The target was an isochorismatase-like domain-containing protein from Bacillota.

Target sequence: MKVALLIVDMQKGCREETPCKSAFDSSVEYINEISQYFRKKNYPVVIIKDVEVGSPGSEEFECVDALAISDNDIVIHKQHCNAFWETELDNVLKNERIDGIIVSGFAAEHCVLFTYNGARERGYNVFLLQNGIAGLDEEEIRRIQLLRPIVNYQALEYFL

Starting minibinder sequence: VDEERYFEIIAILYSGDNPEDAAIKLEMNKEEVFEFLENSEMDEEEREILRKAAIYQRDAFRRNGIDTDVLDEILERLQ

In silico complex, binder last:
Amino acid sequence: MKVALLIVDMQKGCREETPCKSAFDSSVEYINEISQYFRKKNYPVVIIKDVEVGSPGSEEFECVDALAISDNDIVIHKQHCNAFWETELDNVLKNERIDGIIVSGFAAEHCVLFTYNGARERGYNVFLLQNGIAGLDEEEIRRIQLLRPIVNYQALEYFL
Amino acid sequence: VDEERYFEIIAILYSGDNPEDAAIKLEMNKEEVFEFLENSEMDEEEREILRKAAIYQRDAFRRNGIDTDVLDEILERLQ
């Protein structure tokens, strides 16, 4: 299996919106550790930014400063909750011969869920990054990780 | 082996960051795990990976006072 890491909507406007800021910041820390591991092993890291968060050029559109981003990361802009819908994401992943996806980011209730399902419908093997999921409600963050396949850093040895 | 299902089983067994949630997830999925172990052909390396995952999870459950009966049965079926 060849995997990519998706980092969905870890934007300043999203952090401003959520009452669960501590969970958001903790997920950034976990995402940073995992994304570094992907980059070190030459697996793709894809940064997804929603143009409905602030608009391109606004402060709210930018990813939070704490999020580690590399010049070699792939950046995709989306305008729907499903990051595959009307974007280059599927084509980019197929060109990289990706058949597995680890989804992280914001929000458990919305774009993370819709992107997870969008990837499943396109035939990818899809997992959530345990503790790399932010959201609007702590119980919803927990529930998506109980109900969907997850991967943590201990399991990454078998994926990378 | 069915690669998608095999990696899903690894993910179930390595969900150990919160042992109580890992136990809930294991209980919800135990019949899928047992069905996979019964019906899937795995080489010894693939079986050893699942044994290591199950042992890791069982050690975490033991440290946190969580029932290990399901993991004990999984390990029996892997040997």

All structures and outcomes described here are computed predictions, not laboratory measurements.

The first mutant changed the binder's Lys25 to Glu and Ile49 to Val, and predicted affinity fell sharply. Lys25, in helix 2, had hydrogen-bonded to the backbone of target Gln145 and Arg148, while Ile49, in helix 3, had packed against target Tyr158. The mutant could not be placed reliably, but glutamate cannot donate those bonds and valine has a shorter reach.

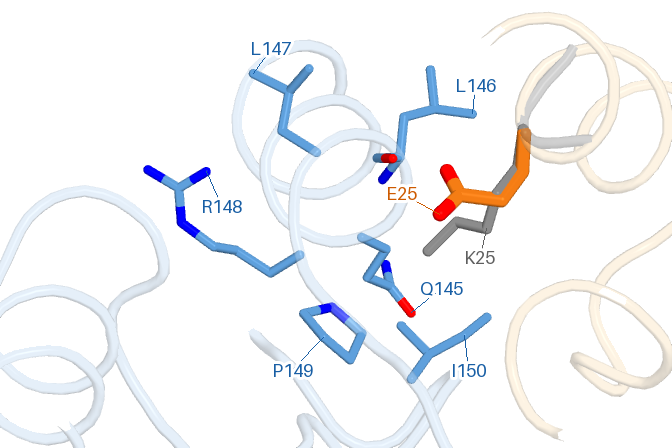
Lys25 to Glu, overlaid on the earlier pose near target Gln145 and Arg148, with the old side chain gray, the new one orange and the target blue. Here and below, any dashes link polar atoms that lie close in one sampled model; the text counts only contacts that most of the models share.

Phe7 to Leu, Ile24 to Glu and Asn29 to His together ranked far lower than the starting design. Phe7, in helix 1, had rested against target Met1 and Phe159. In helix 2, Ile24 had met target Leu146, while Asn29 had no stable partner. No dependable complex emerged, perhaps because a charge replaced a hydrophobic contact at position 24.

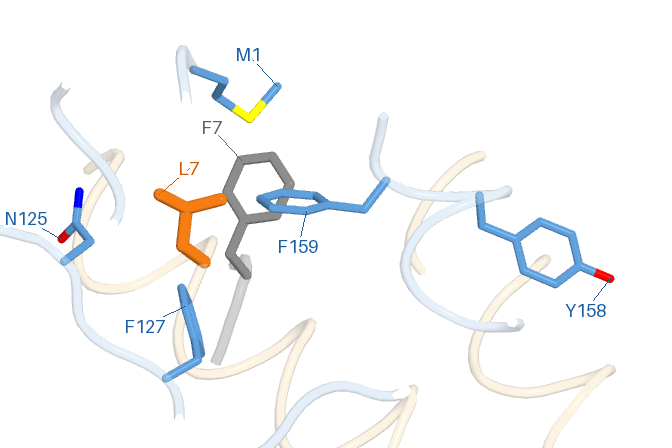
Phe7 to Leu beside target Met1, Tyr158 and Phe159.

Combining Glu4 to Ile, Phe7 to Trp and Lys25 to His was predicted to be deleterious. Ile4, in helix 1, kept the packing against target Asn125, and Trp7 added target Tyr158 to its neighbors. His25 bonded to the backbone of target Leu146 and touched Ile150, but lacked lysine's bonds to Gln145 and Arg148. That loss may have outweighed the added packing.

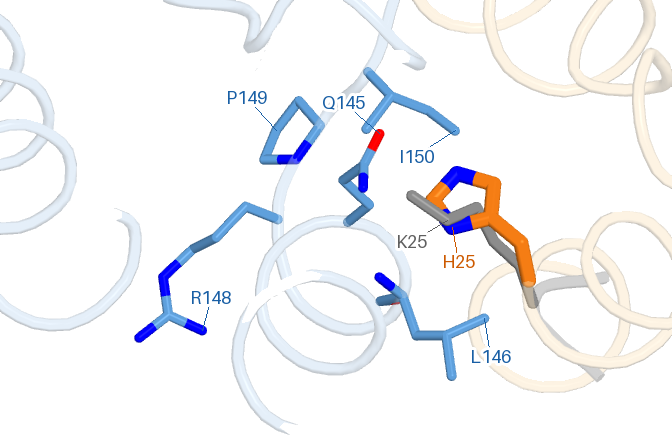
Lys25 to His near target Gln145, Leu146, Arg148 and Ile150.

With Glu3 to Trp and Tyr14 to Gln, both in helix 1, the design was far inferior by the score. Glu3 had bonded to the backbone of target Met1. Tyr14 had lain against target Gln154, Ala155 and Tyr158, also hydrogen-bonding to Tyr158. The new pose was uncertain, but glutamine would probably cover this patch less well than a ring.

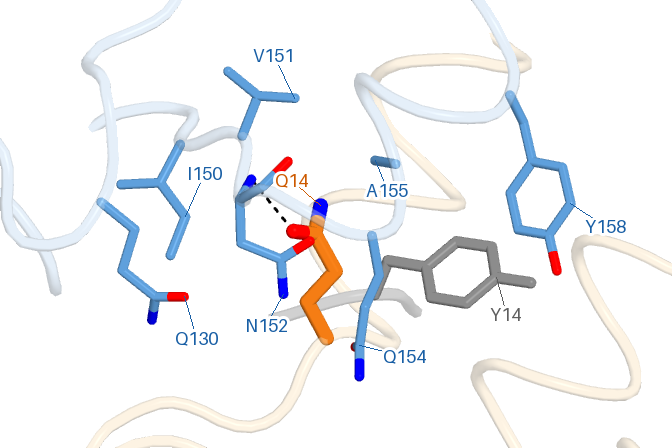
Tyr14 to Gln beside target Asn152, Gln154, Ala155 and Tyr158.

The next mutant carried Glu4 to Lys, Phe7 to Glu and Tyr56 to Phe, and it ranked much lower. With no trustworthy pose, the cause could only be inferred. Glu7 would bring a charge against the target's nonpolar Met1 and Phe159, while Phe56, in helix 3, lacked the hydroxyl for tyrosine's bond to target Gln154.

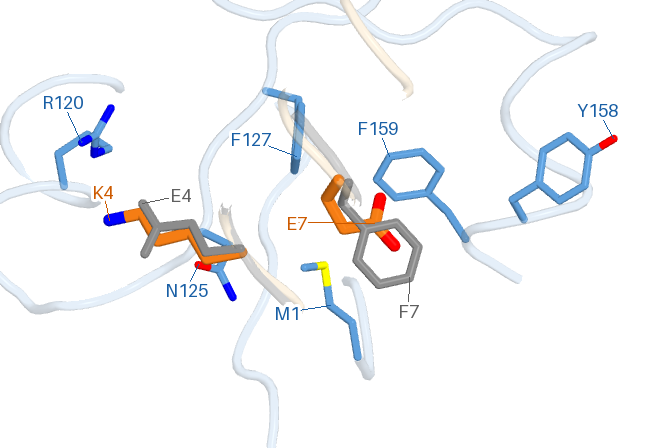
Phe7 to Glu and Glu4 to Lys, overlaid on the earlier pose near target Met1, Asn125 and Phe159.

Predicted affinity dropped steeply with Glu8 to Asp, Ala11 to Gly and Tyr14 to Gly. Glu8 and Ala11 had both leaned on target Phe127, and all three substitutions trimmed helix 1. No binding mode was well defined. Besides removing contact surface, the glycines may have loosened the helix.

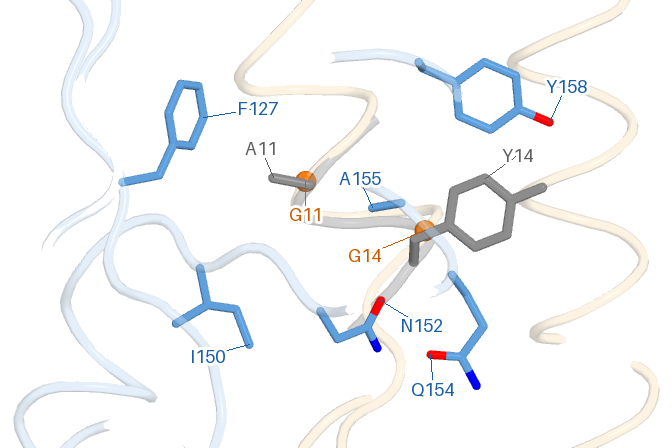
Tyr14 to Gly and Ala11 to Gly, overlaid on the earlier pose near target Phe127, Ala155 and Tyr158.

A mutant with Glu4 to Val, Tyr14 to Pro and Gly16 to Ala was inferior by the score. Val4 still touched target Asn125, whereas Ala16, in the loop after helix 1, lost glycine's faint contact with target Asn152. Pro14 preserved the backbone hydrogen bond to Asn152 but gave up all of tyrosine's side-chain contacts. Extra packing by the binder's Tyr6 and Phe7 apparently did not compensate.

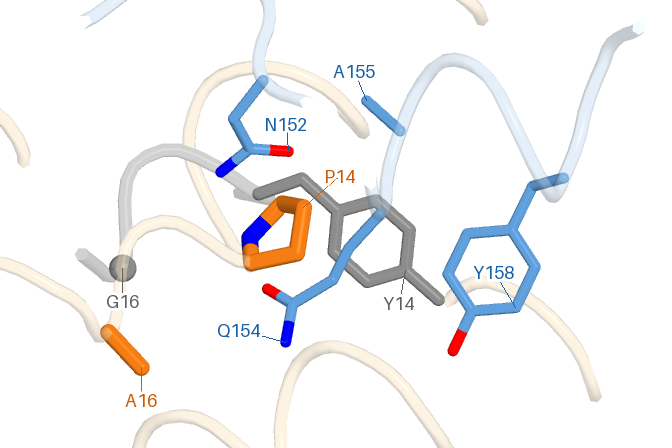
Tyr14 to Pro and Gly16 to Ala near target Asn152, Gln154 and Tyr158.

Pairing Phe7 to Leu with Tyr56 to Trp was predicted to be beneficial. Leu7 kept target Met1 and Phe159 and also reached Tyr158, suggesting that a branched aliphatic group suited this hydrophobic patch. Trp56 packed against target Gln154 in place of tyrosine's hydrogen bond. Nearby, the binder's Ile10 gained target Ala155, and Tyr14 lost its bond to Tyr158. Neither substitution could be credited alone, and both were carried forward in the best design so far.

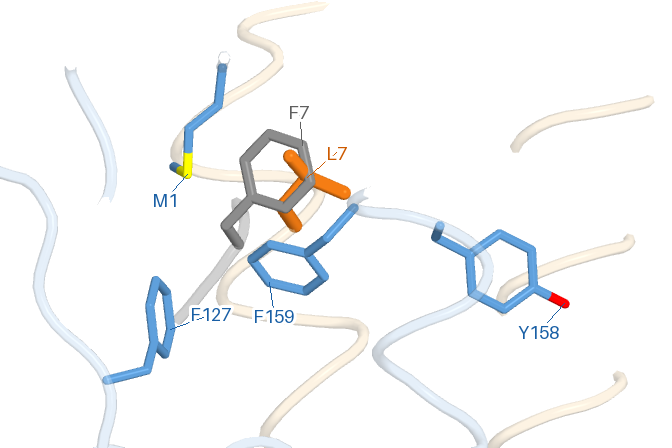
Phe7 to Leu among target Met1, Phe127, Tyr158 and Phe159.

On that background, Glu8 to Gln, Ser15 to Ala and Gly16 to Gln lowered predicted affinity. Gln8 only grazed target Phe127, where glutamate had packed. In the loop, Ala15 brushed target Gln130 and Ile150 as serine had, and Gln16 barely reached Gln130. The loop thus seemed to offer little in return for the weakened helix contact.

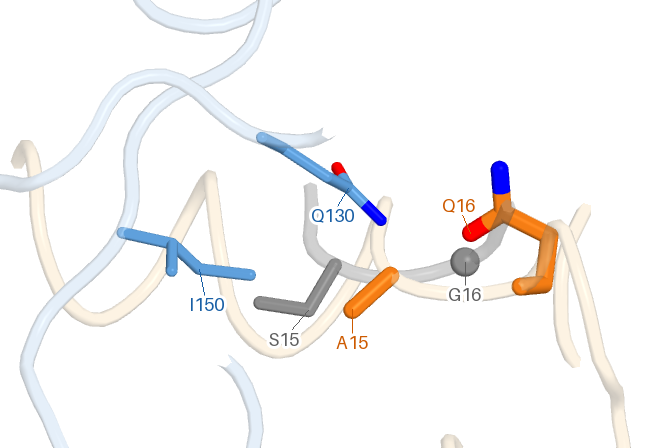
Ser15 to Ala and Gly16 to Gln near target Gln130 and Ile150.

Ala11 to Val with Asp21 to Tyr ranked far below the best design so far. Ala11 had lightly touched target Phe127, Ile150, Ala155 and Phe159, a space valine might crowd. Tyrosine could not reproduce the salt bridge from Asp21, in helix 2, to target Arg142. The modelled complex was too uncertain to separate these explanations.

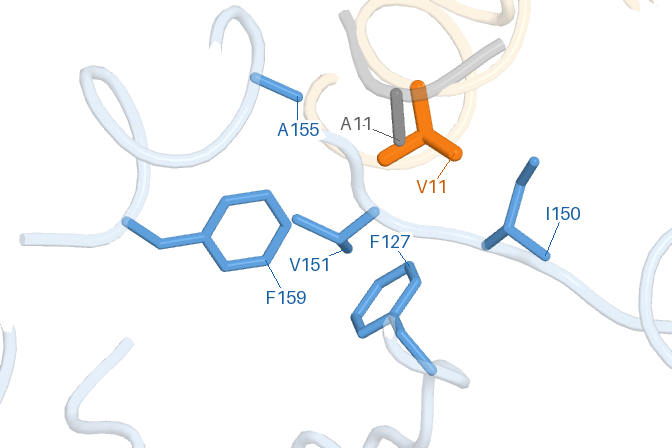
Ala11 to Val among target Phe127, Ile150, Ala155 and Phe159.

Glu4 to Thr, Ala11 to Tyr and Lys52 to Phe were together predicted to be strongly deleterious. Glu4 had by now been hydrogen-bonded to target Asn125, while Lys52, in helix 3, had only skimmed target Tyr158. No reliable pose resulted, possibly because a ring could not fit where Ala11 had been.

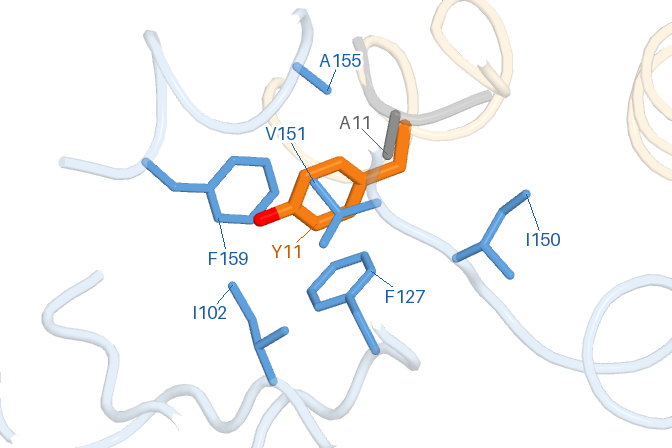
Ala11 to Tyr, overlaid on the earlier pose near target Phe127, Ile150 and Phe159.

Substituting Glu4 to Ile, Asp21 to Glu and Ile49 to Gly gave a much inferior score. The mutant's placement was unresolved. Ile4 could not hydrogen-bond to target Asn125, and Gly49 had no side chain to offer target Tyr158. Glu21 kept its charge, though its extra length may have disturbed the pairing with target Arg142.

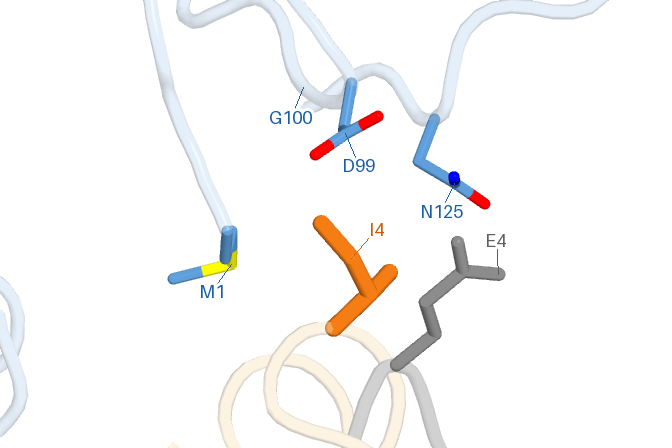
Glu4 to Ile near target Met1, Asp99 and Asn125.

Predicted affinity fell a long way with Asp17 to Gln and Trp56 to Leu. Asp17, in the loop, had packed against target Gln130 and bonded to Asn131. No convincing complex was found, but a longer, neutral side chain might miss that bond, and leucine would present less surface than tryptophan to target Gln154.

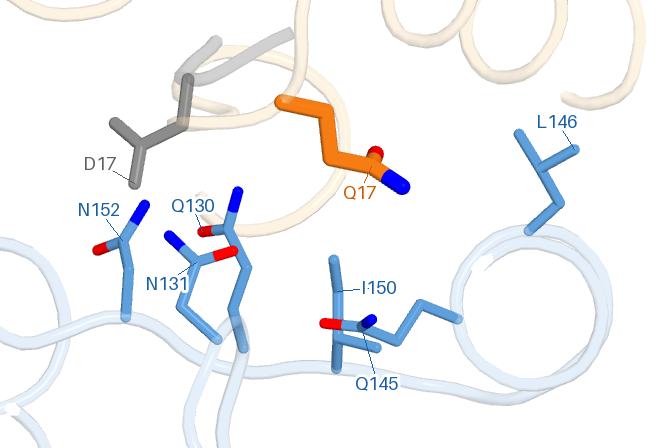
Asp17 to Gln beside target Gln130 and Asn131.

The mutant bearing Glu4 to Gln, Leu7 to Thr and Lys25 to Val also ranked far lower. Lys25 had been bonding to the backbone of target Gln145, Leu146 and Arg148, which valine's side chain cannot do. Threonine was smaller and more polar than the leucine beside target Phe159. Either change could explain the lack of a settled pose.

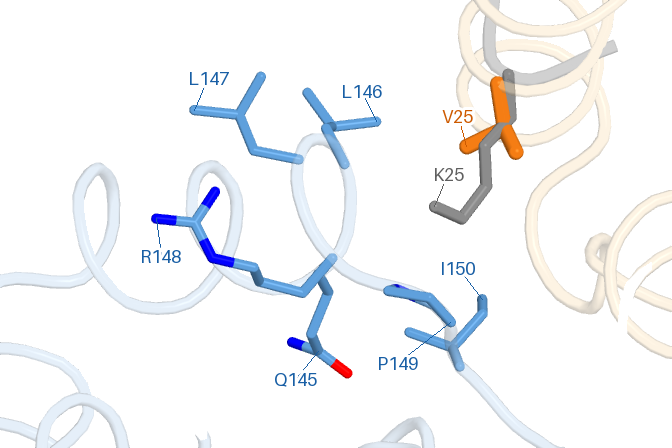
Lys25 to Val near target Gln145, Leu146, Arg148 and Ile150.

Tyr14 to Leu, Met28 to Gln and Ile49 to Val were predicted to be highly deleterious in combination. Met28, in helix 2, had made a hydrophobic contact with target Leu147, while Tyr14 and Ile49 had both touched target Tyr158. Smaller or more polar replacements plausibly weakened both patches, though the structure remained uncertain.

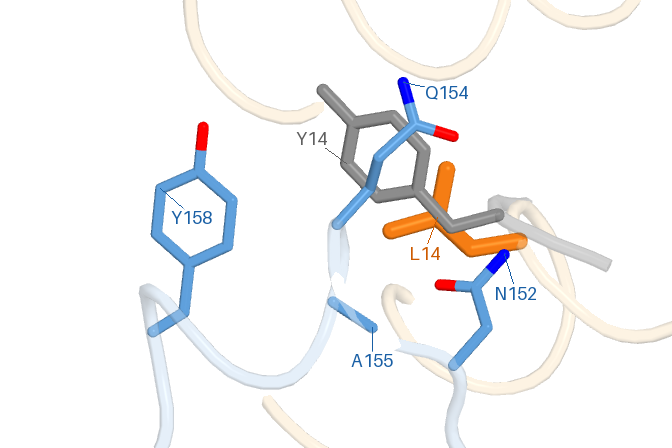
Tyr14 to Leu, overlaid on the earlier pose near target Gln154, Ala155 and Tyr158.

With Ala11 to Phe and Asp17 to Glu, the design was far inferior by the score and could not be positioned with confidence. Phenylalanine may have been too bulky for the space beside target Phe127, and glutamate too long for aspartate's bond to target Asn131.

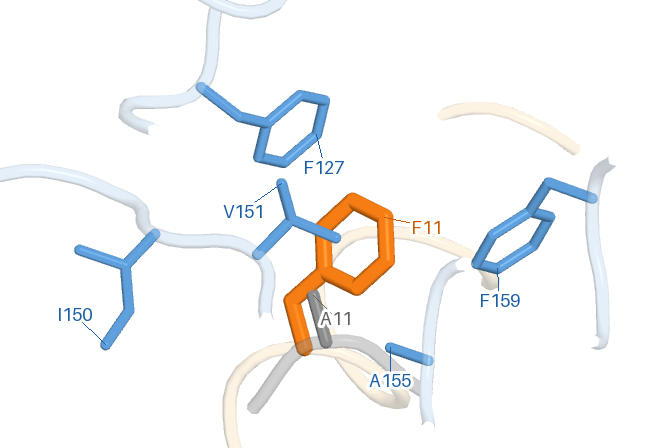
Ala11 to Phe among target Phe127, Ile150, Ala155 and Phe159.

Ser15 to Ala, Gly16 to Gln and Lys25 to Tyr raised predicted affinity greatly. Tyr25 kept lysine's packing against target Leu146 and Ile150 but exchanged its hydrogen bonds for one to the Ile150 backbone. Ala15 and Gln16 now also packed against Ile150. Gln16 bonded through its backbone to target Gln130, and also to the backbone of target Gln145. The binder's Asp17 traded packing on Gln130 for a hydrogen bond, while Tyr14 lost contact with target Tyr158. The same loop substitutions had ranked lower alongside Gln8 and Lys25, so their value probably depended on context, perhaps on tyrosine helping to enclose Ile150. All three substitutions were kept.

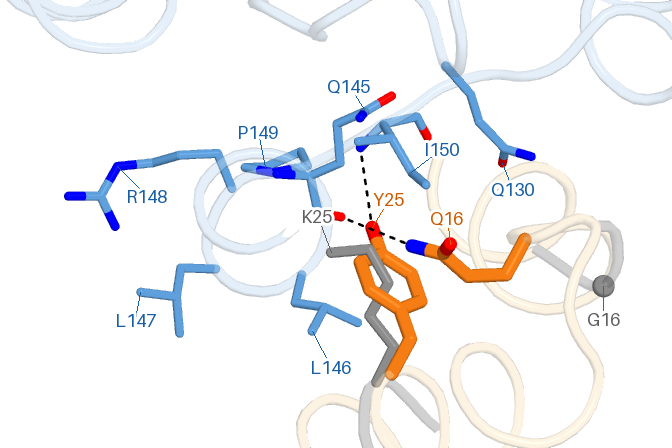
Lys25 to Tyr and Gly16 to Gln near target Gln130, Gln145, Leu146 and Ile150.

That mutant was the best overall, ranking far above the start with a confidently predicted interface. It carried Leu7, Ala15, Gln16, Tyr25 and Trp56.

Final sequence: VDEERYLEIIAILYAQDNPEDAAIYLEMNKEEVFEFLENSEMDEEEREILRKAAIWQRDAFRRNGIDTDVLDEILERLQ

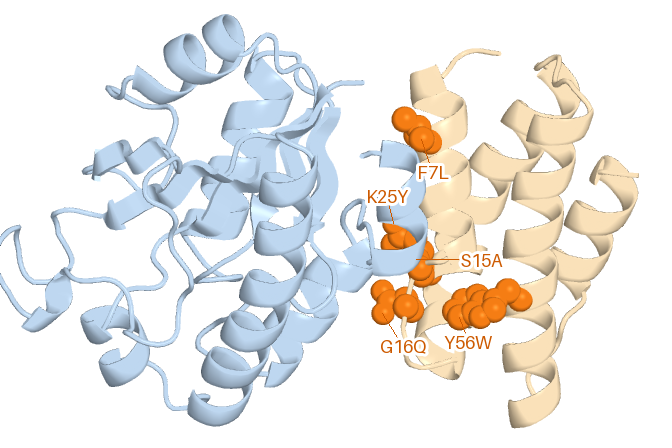
The final complex, with the target pale blue, the binder pale orange and side chains that differ from the start as orange spheres.

The predictions favored hydrophobic binder side chains at Leu7, Ile10 and Ile49 around target Tyr158, with Tyr14 and Trp56 against target Gln154. They also favored Ala15, Gln16 and Tyr25 around target Ile150, combining packing with hydrogen bonds to the target backbone, and nonpolar Ile24 and Met28 against target Leu146 and Leu147. The preferred acidic residues were Glu4 at target Asn125, Glu8 at Phe127, Asp17 at Gln130 and Asn131, and Asp21 at Arg142.

Mutants ranked lower when they replaced the binder's Ala11, removed the Tyr14 ring, shortened Ile49, altered Asp17 or Asp21, or put polar groups at positions 7, 24 or 28. Since every mutant combined substitutions, these are patterns to avoid rather than proven effects of single residues.